Scientist: The target is a lipocalin-like domain-containing protein from Cytophagales, possibly just one domain of it: MILGLIATGCKDKVKPVSERIAKAWTAESVKHGATVVYTRGGSGNIEAAYSGFRLTLTNSNGTKTATLVDVDGKTFTGNWDLEGDTKLVLSNLTPPPTGSGGKIEFTISGLEDAKVVLTRITASPKTGGTINEYTLTNP

The starting binder is a nanobody: QLQLVESGGGLVQAGGSLRLSCTASGSFDVMGWFRQGPGKEREFVASIRWSGGRTYYVDSVKGRFTISRDNAKNTLYLQMNSLKSEDTAVYYCAAVESYEKGQLDHWGKGTRVTVSS

Here is the predicted structure of the unmutated complex.
Amino acid sequence: MILGLIATGCKDKVKPVSERIAKAWTAESVKHGATVVYTRGGSGNIEAAYSGFRLTLTNSNGTKTATLVDVDGKTFTGNWDLEGDTKLVLSNLTPPPTGSGGKIEFTISGLEDAKVVLTRITASPKTGGTINEYTLTNP
Amino acid sequence: QLQLVESGGGLVQAGGSLRLSCTASGSFDVMGWFRQGPGKEREFVASIRWSGGRTYYVDSVKGRFTISRDNAKNTLYLQMNSLKSEDTAVYYCAAVESYEKGQLDHWGKGTRVTVSS
């Protein structure tokens, strides 16, 4: 290994997760527990309102803001941060989502330039206590 | 065997109103309205959880359309106000008996709505 690989600016491919995830995300598919409740373009989704789901993560000079439009059309604004590049934490959400204390946490998997999989760490009271998995795309 | 029968479609002038009805022959966990415009794929319009009555809408109809139900008549409604030409479509009632199926699997034959300018 050459020491120059530690320096910033060697390759575009080493962008931090915090830059790569900072996008406007929409739902490609959503699971409530084991049940697929929404697939983009599906003709009979049980939770078809996920067509309006949006998670916008902004990173402007280190200021990390989040806007979530959930399946019911309610909008929550707050901040986001990462824990170990594998966990996304939304915090200070206003109004606070039911039972959350203003906080929602996800594990991050499958992060690509235009795709990410977010799995809730805690059960979602809004969906009947399910652990939800969101497969999201940009645009 | 559950059946869904839509009615209330017709020709209406832009800015006008229509009320669609969908009568069901059985009990459902979720019912909803979908529509298919000329040359377009079928899209979600609105849905309601039968228990608790929580409703959802596509953004383009929020504030103009209202989904509701009448348990005594086992009937789903869609009140459509401030209609626009882009609302022209065949409107389908859809339902599922059990939420866990994840898919609305009962469909009506549709009722046509035409909005003239």

Where do they meet?

Colleague: Mainly along the target's S43 to E47 loop and the helical A48 and A49. Binder V30, V96, Y99 and L104 surround target I46, while binder F34 and F44 rest against target A48. Numbering runs sequentially along each chain, not by an antibody scheme. All structures and binding changes here are computed predictions, not laboratory measurements.

Scientist: What does the first step, G102Y/L104D, do?

Colleague: It is predicted to weaken binding. Originally, binder G102 and L104 form backbone hydrogen bonds with target I46 and G44, respectively, and the leucine lies along G44 to I46. The variant cannot be placed reliably. Putting a charge beside hydrophobic I46 may be costly, but neither edit is isolated.

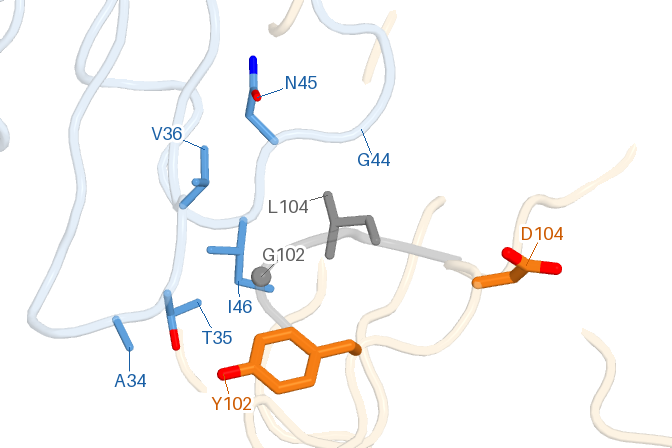
G102Y/L104D overlaid on the earlier pose near target A34 to V36 and G44 to I46, with old side chains gray, new ones orange and target residues blue. The close-ups each come from a single predicted structure, whose polar contacts are dashed; some don't hold up in repeat predictions, and the text doesn't count them.

Scientist: And R54S/L104Y?

Colleague: The modelled interaction gets weaker than the start's. Binder R54 has no stable contact to lose, so suspicion falls on replacing L104 with a bulkier ring, though there is no dependable pose to confirm it.

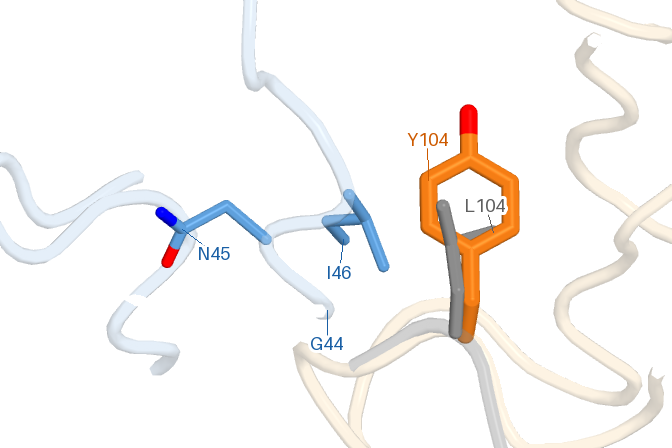
L104Y beside target G44, N45 and I46.

Scientist: What about Y56E/Y99T?

Colleague: That pair is expected to reduce affinity. Binder Y56 lies against target A49, V71 and D72, while binder Y99 touches target I46 and hydrogen-bonds to H32 and E47. Both rings go, and glutamate may be repelled by the acidic neighbours, although the new arrangement is uncertain.

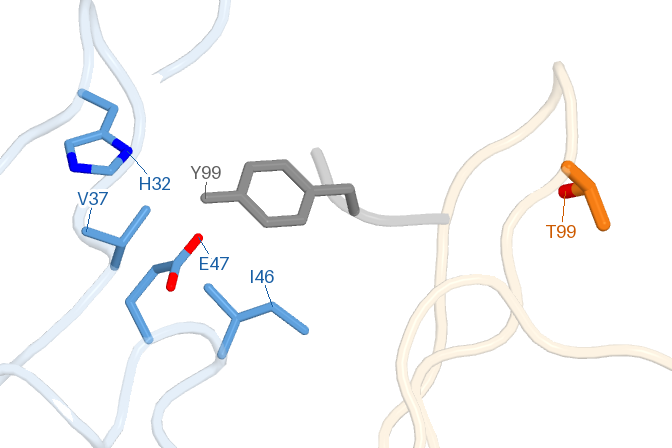
Y99T overlaid on the earlier pose, with target H32, V37, I46 and E47.

Scientist: How does R54P/K101R fare?

Colleague: Predicted binding is about unchanged, so the start remains the current lead. Neither original residue holds the target steadily, which may explain the tolerance, but the variant's placement is unclear.

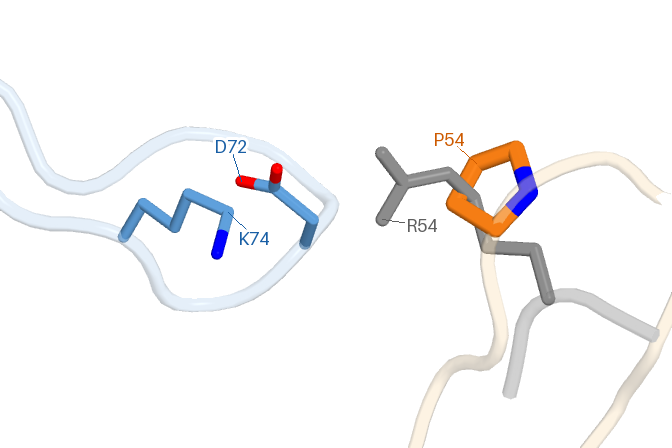
R54P with target D72 and K74.

Scientist: What happens with Y99P/G102T?

Colleague: It is predicted to diminish binding. Proline cannot supply the tyrosine's side-chain hydrogen bonding, and threonine adds a branch where the binder's backbone meets target I46. Either could matter, and no trustworthy pose emerges.

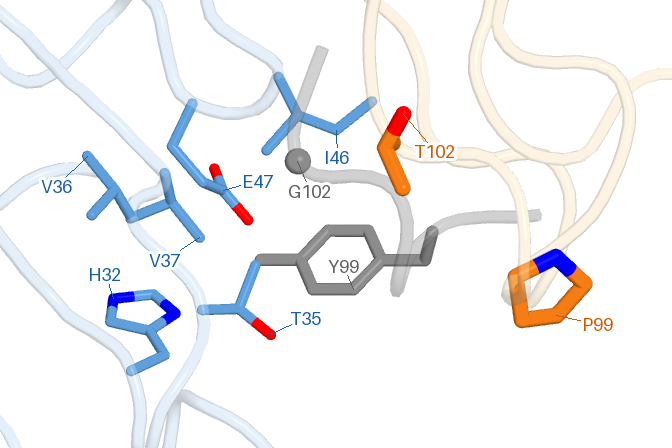
Y99P/G102T overlaid on the earlier pose, near target H32, T35 to V37, I46 and E47.

Scientist: And Q103P/L104F?

Colleague: This step is expected to reduce affinity. Both original residues touch target G44. Proline might constrain the backbone next to binder L104's hydrogen bond, or phenylalanine might fit poorly; the new contacts are unresolved.

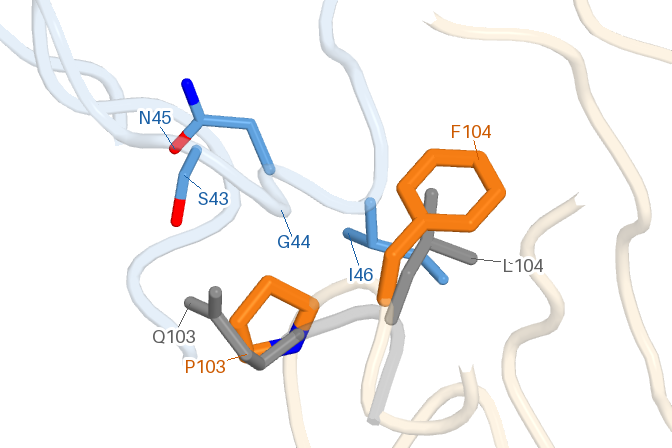
Q103P/L104F overlaid on the earlier pose, along target S43 to I46.

Scientist: What does G102L do alone?

Colleague: The modelled interaction gets weaker, with no reliable placement. In this design, glycine's flexibility may help the binder make its backbone bond to target I46.

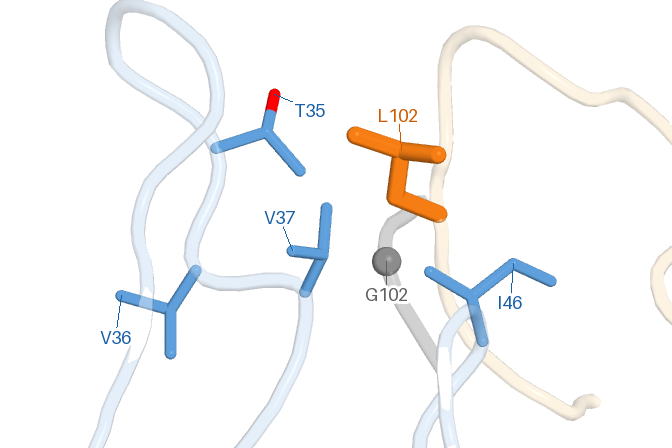
G102L overlaid on the earlier pose, with target T35, V36, V37 and I46.

Scientist: How about R54K/Y99V?

Colleague: It is predicted to weaken binding. Lysine keeps the charge at a position with no steady contact, whereas valine lacks binder Y99's reach and hydroxyl. That makes Y99V the likelier cause, though the pose is uncertain.

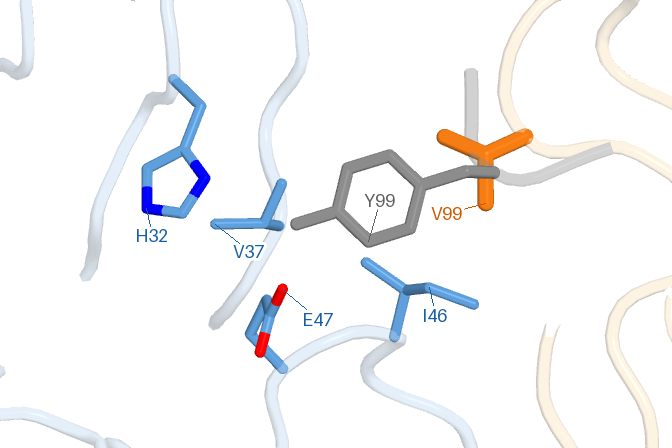
Y99V from the paired edit, overlaid on the earlier pose near target H32, V37, I46 and E47.

Scientist: And Y99V by itself?

Colleague: That too is expected to reduce affinity, so losing the tyrosine is enough. Valine's contacts are unresolved, but a small hydrophobic group apparently cannot both cover target I46 and reach H32 and E47.

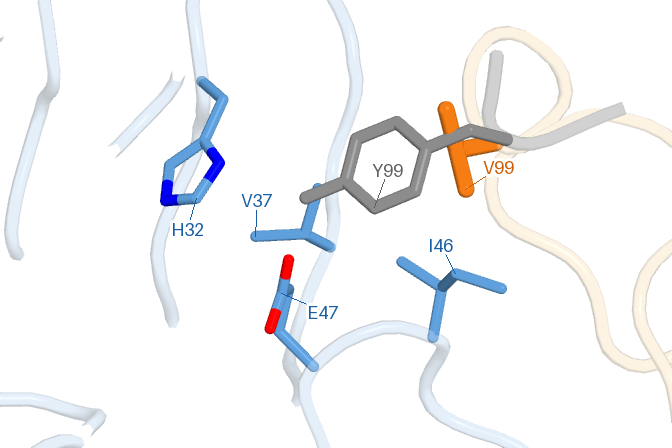
Y99V alone, overlaid on the earlier pose near target H32, V37, I46 and E47.

Scientist: What comes of W50I/Y56N?

Colleague: It is predicted to boost binding greatly and becomes the current lead. Binder position 50 has no steady contact before or after, and N56 only grazes target E47, A49, V71 and D72. Elsewhere, binder R54 gains a salt bridge to target E47, and binder Q103 trades contact with target G44 for a hydrogen bond to N45. Removing two bulky rings may let the surfaces settle differently, but neither edit can be credited alone.

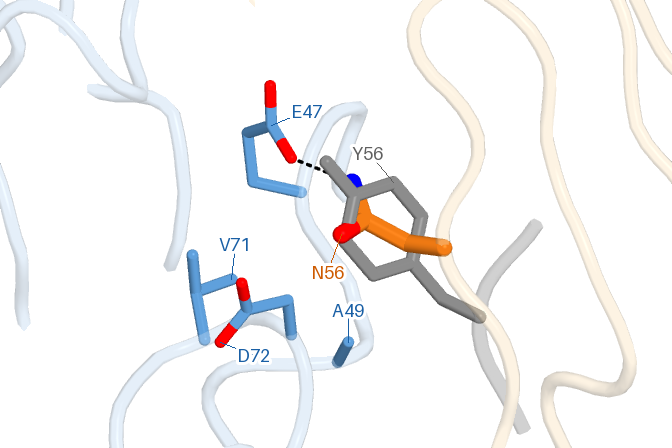
Y56N among target E47, A49, V71 and D72.

Scientist: What does adding T55I/V96T do?

Colleague: The modelled interaction gets stronger, and both edits carry forward. Binder position 55 still has no stable partner, T96 touches target I46 as valine does, and binder Q103 loses its bond to target N45. These contacts don't explain the gain.

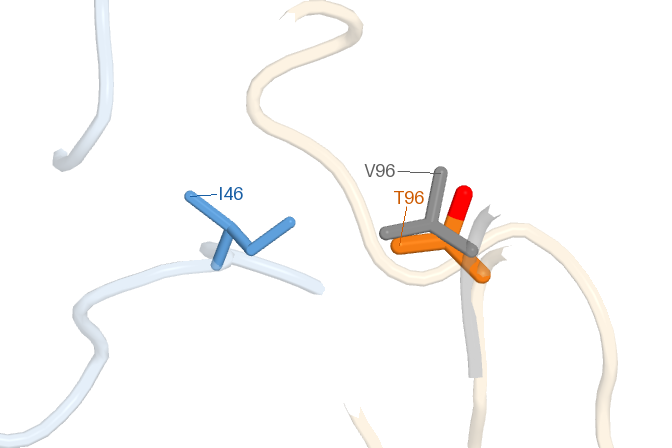
V96T beside target I46.

Scientist: And N56R on that design?

Colleague: Expected affinity stays about level, so N56 is kept. In the current lead it touches target A49. Arginine instead forms a salt bridge with target E47, rests on V71 and hydrogen-bonds to the K126 backbone. Binder R54 already pairs with that glutamate, so a second positive charge may add little.

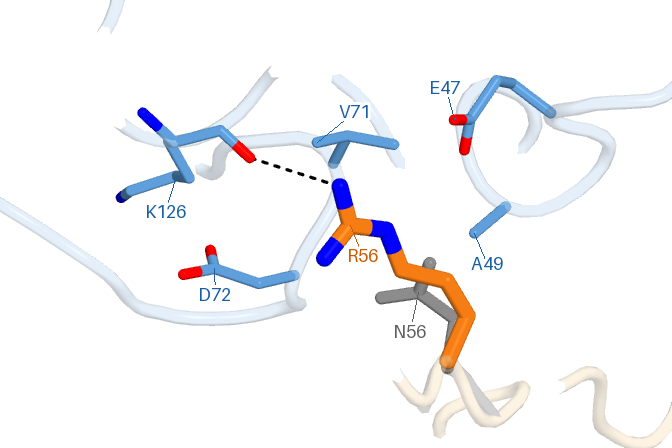
N56R with target E47, A49, V71, D72 and K126.

Scientist: What about R54I?

Colleague: It is predicted to diminish binding. The salt bridge to target E47 disappears, and isoleucine finds no steady contact in return. A position that looks dispensable in the starting design now seems to contribute through its charge.

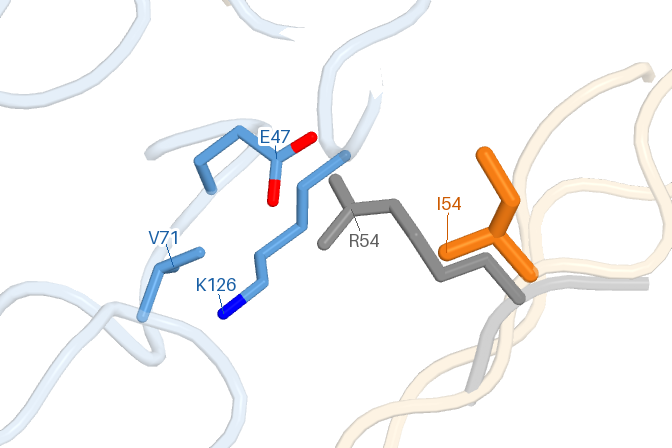
R54I with target E47, V71 and K126.

Scientist: How does N56V/L104H compare with the current lead?

Colleague: The modelled interaction gets much weaker, and the pose becomes unreliable. Binder N56 touches target A49, while binder L104 bonds to the target's G44 backbone and leans on I46. The more polar histidine may suit that spot poorly, but the valine could share the blame.

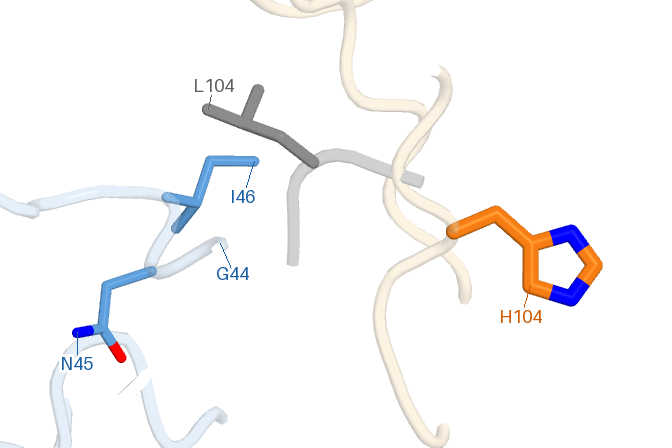
L104H overlaid on the earlier pose, beside target G44, N45 and I46.

Scientist: And G102M/L104H?

Colleague: This is expected to reduce affinity sharply, again without a dependable pose. Both binder residues that pair with the target loop's backbone change together. L104H is common to these two large losses, which implicates it without isolating it.

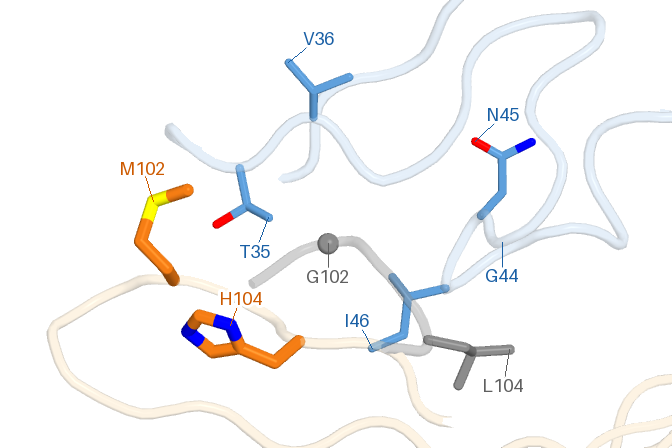
G102M/L104H overlaid on the earlier pose, near target T35, V36 and G44 to I46.

Scientist: What does G102L do in the current lead?

Colleague: Here it is predicted to strengthen binding, and it is kept. Binder L102 retains the backbone bond to target I46 and adds packing against T35 and I46. Binder N56 gains contact with target D72, and binder D59 with target V69 and G73. In exchange, binder K62 loses its hydrogen bond to the target's D72 backbone, and binder T96 and Y99 slip off target I46 and V37, respectively. The same edit is unfavorable in the starting design, so the intervening edits may create a fit that accommodates leucine.

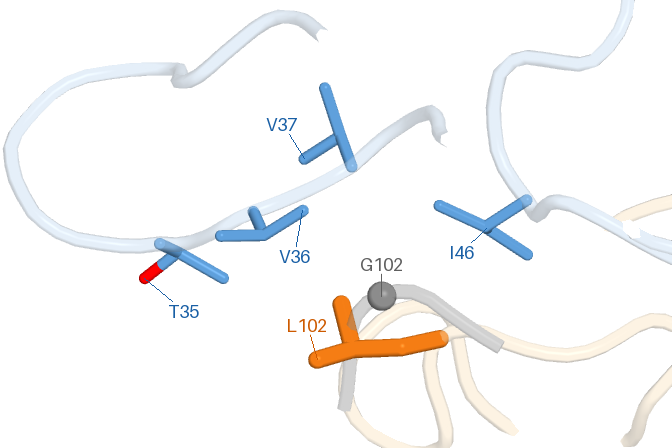
G102L with target T35, V36, V37 and I46.

Scientist: Which design is best overall?

Colleague: The one carrying W50I/T55I/Y56N/V96T/G102L. Its interface is modelled with confidence, and together the edits are expected to enhance affinity greatly over the start. Its sequence is: QLQLVESGGGLVQAGGSLRLSCTASGSFDVMGWFRQGPGKEREFVASIRISGGRINYVDSVKGRFTISRDNAKNTLYLQMNSLKSEDTAVYYCAATESYEKLQLDHWGKGTRVTVSS

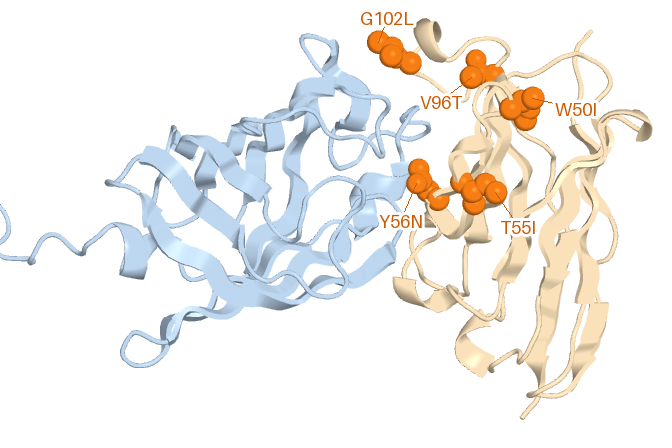
The whole final complex, with the target pale blue, the binder pale orange and side chains that differ from the start as orange spheres.

Scientist: So what does this target want from a binder?

Colleague: The predictions favor a grip on its loop, with backbone hydrogen bonds from binder positions 102 and 104 to target I46 and G44, and hydrophobic cover for I46 from binder V30, Y99 and L102. Target E47 takes a hydrogen bond from binder Y99 and a salt bridge from binder R54. The binder's aromatic F34 and F44 cover the helical alanines, while its D59 and K62 extend the interface around target G73.

They also favor isoleucine at 50 with asparagine at 56 over the original aromatic pair, with arginine about as good at 56. They argue against shrinking Y99 or removing R54's charge once its bridge forms. L104 is best kept, since every variant replacing it fares worse, though always alongside another edit. Leucine at 102 helps only with the other retained edits in place, so its value depends on the design around it.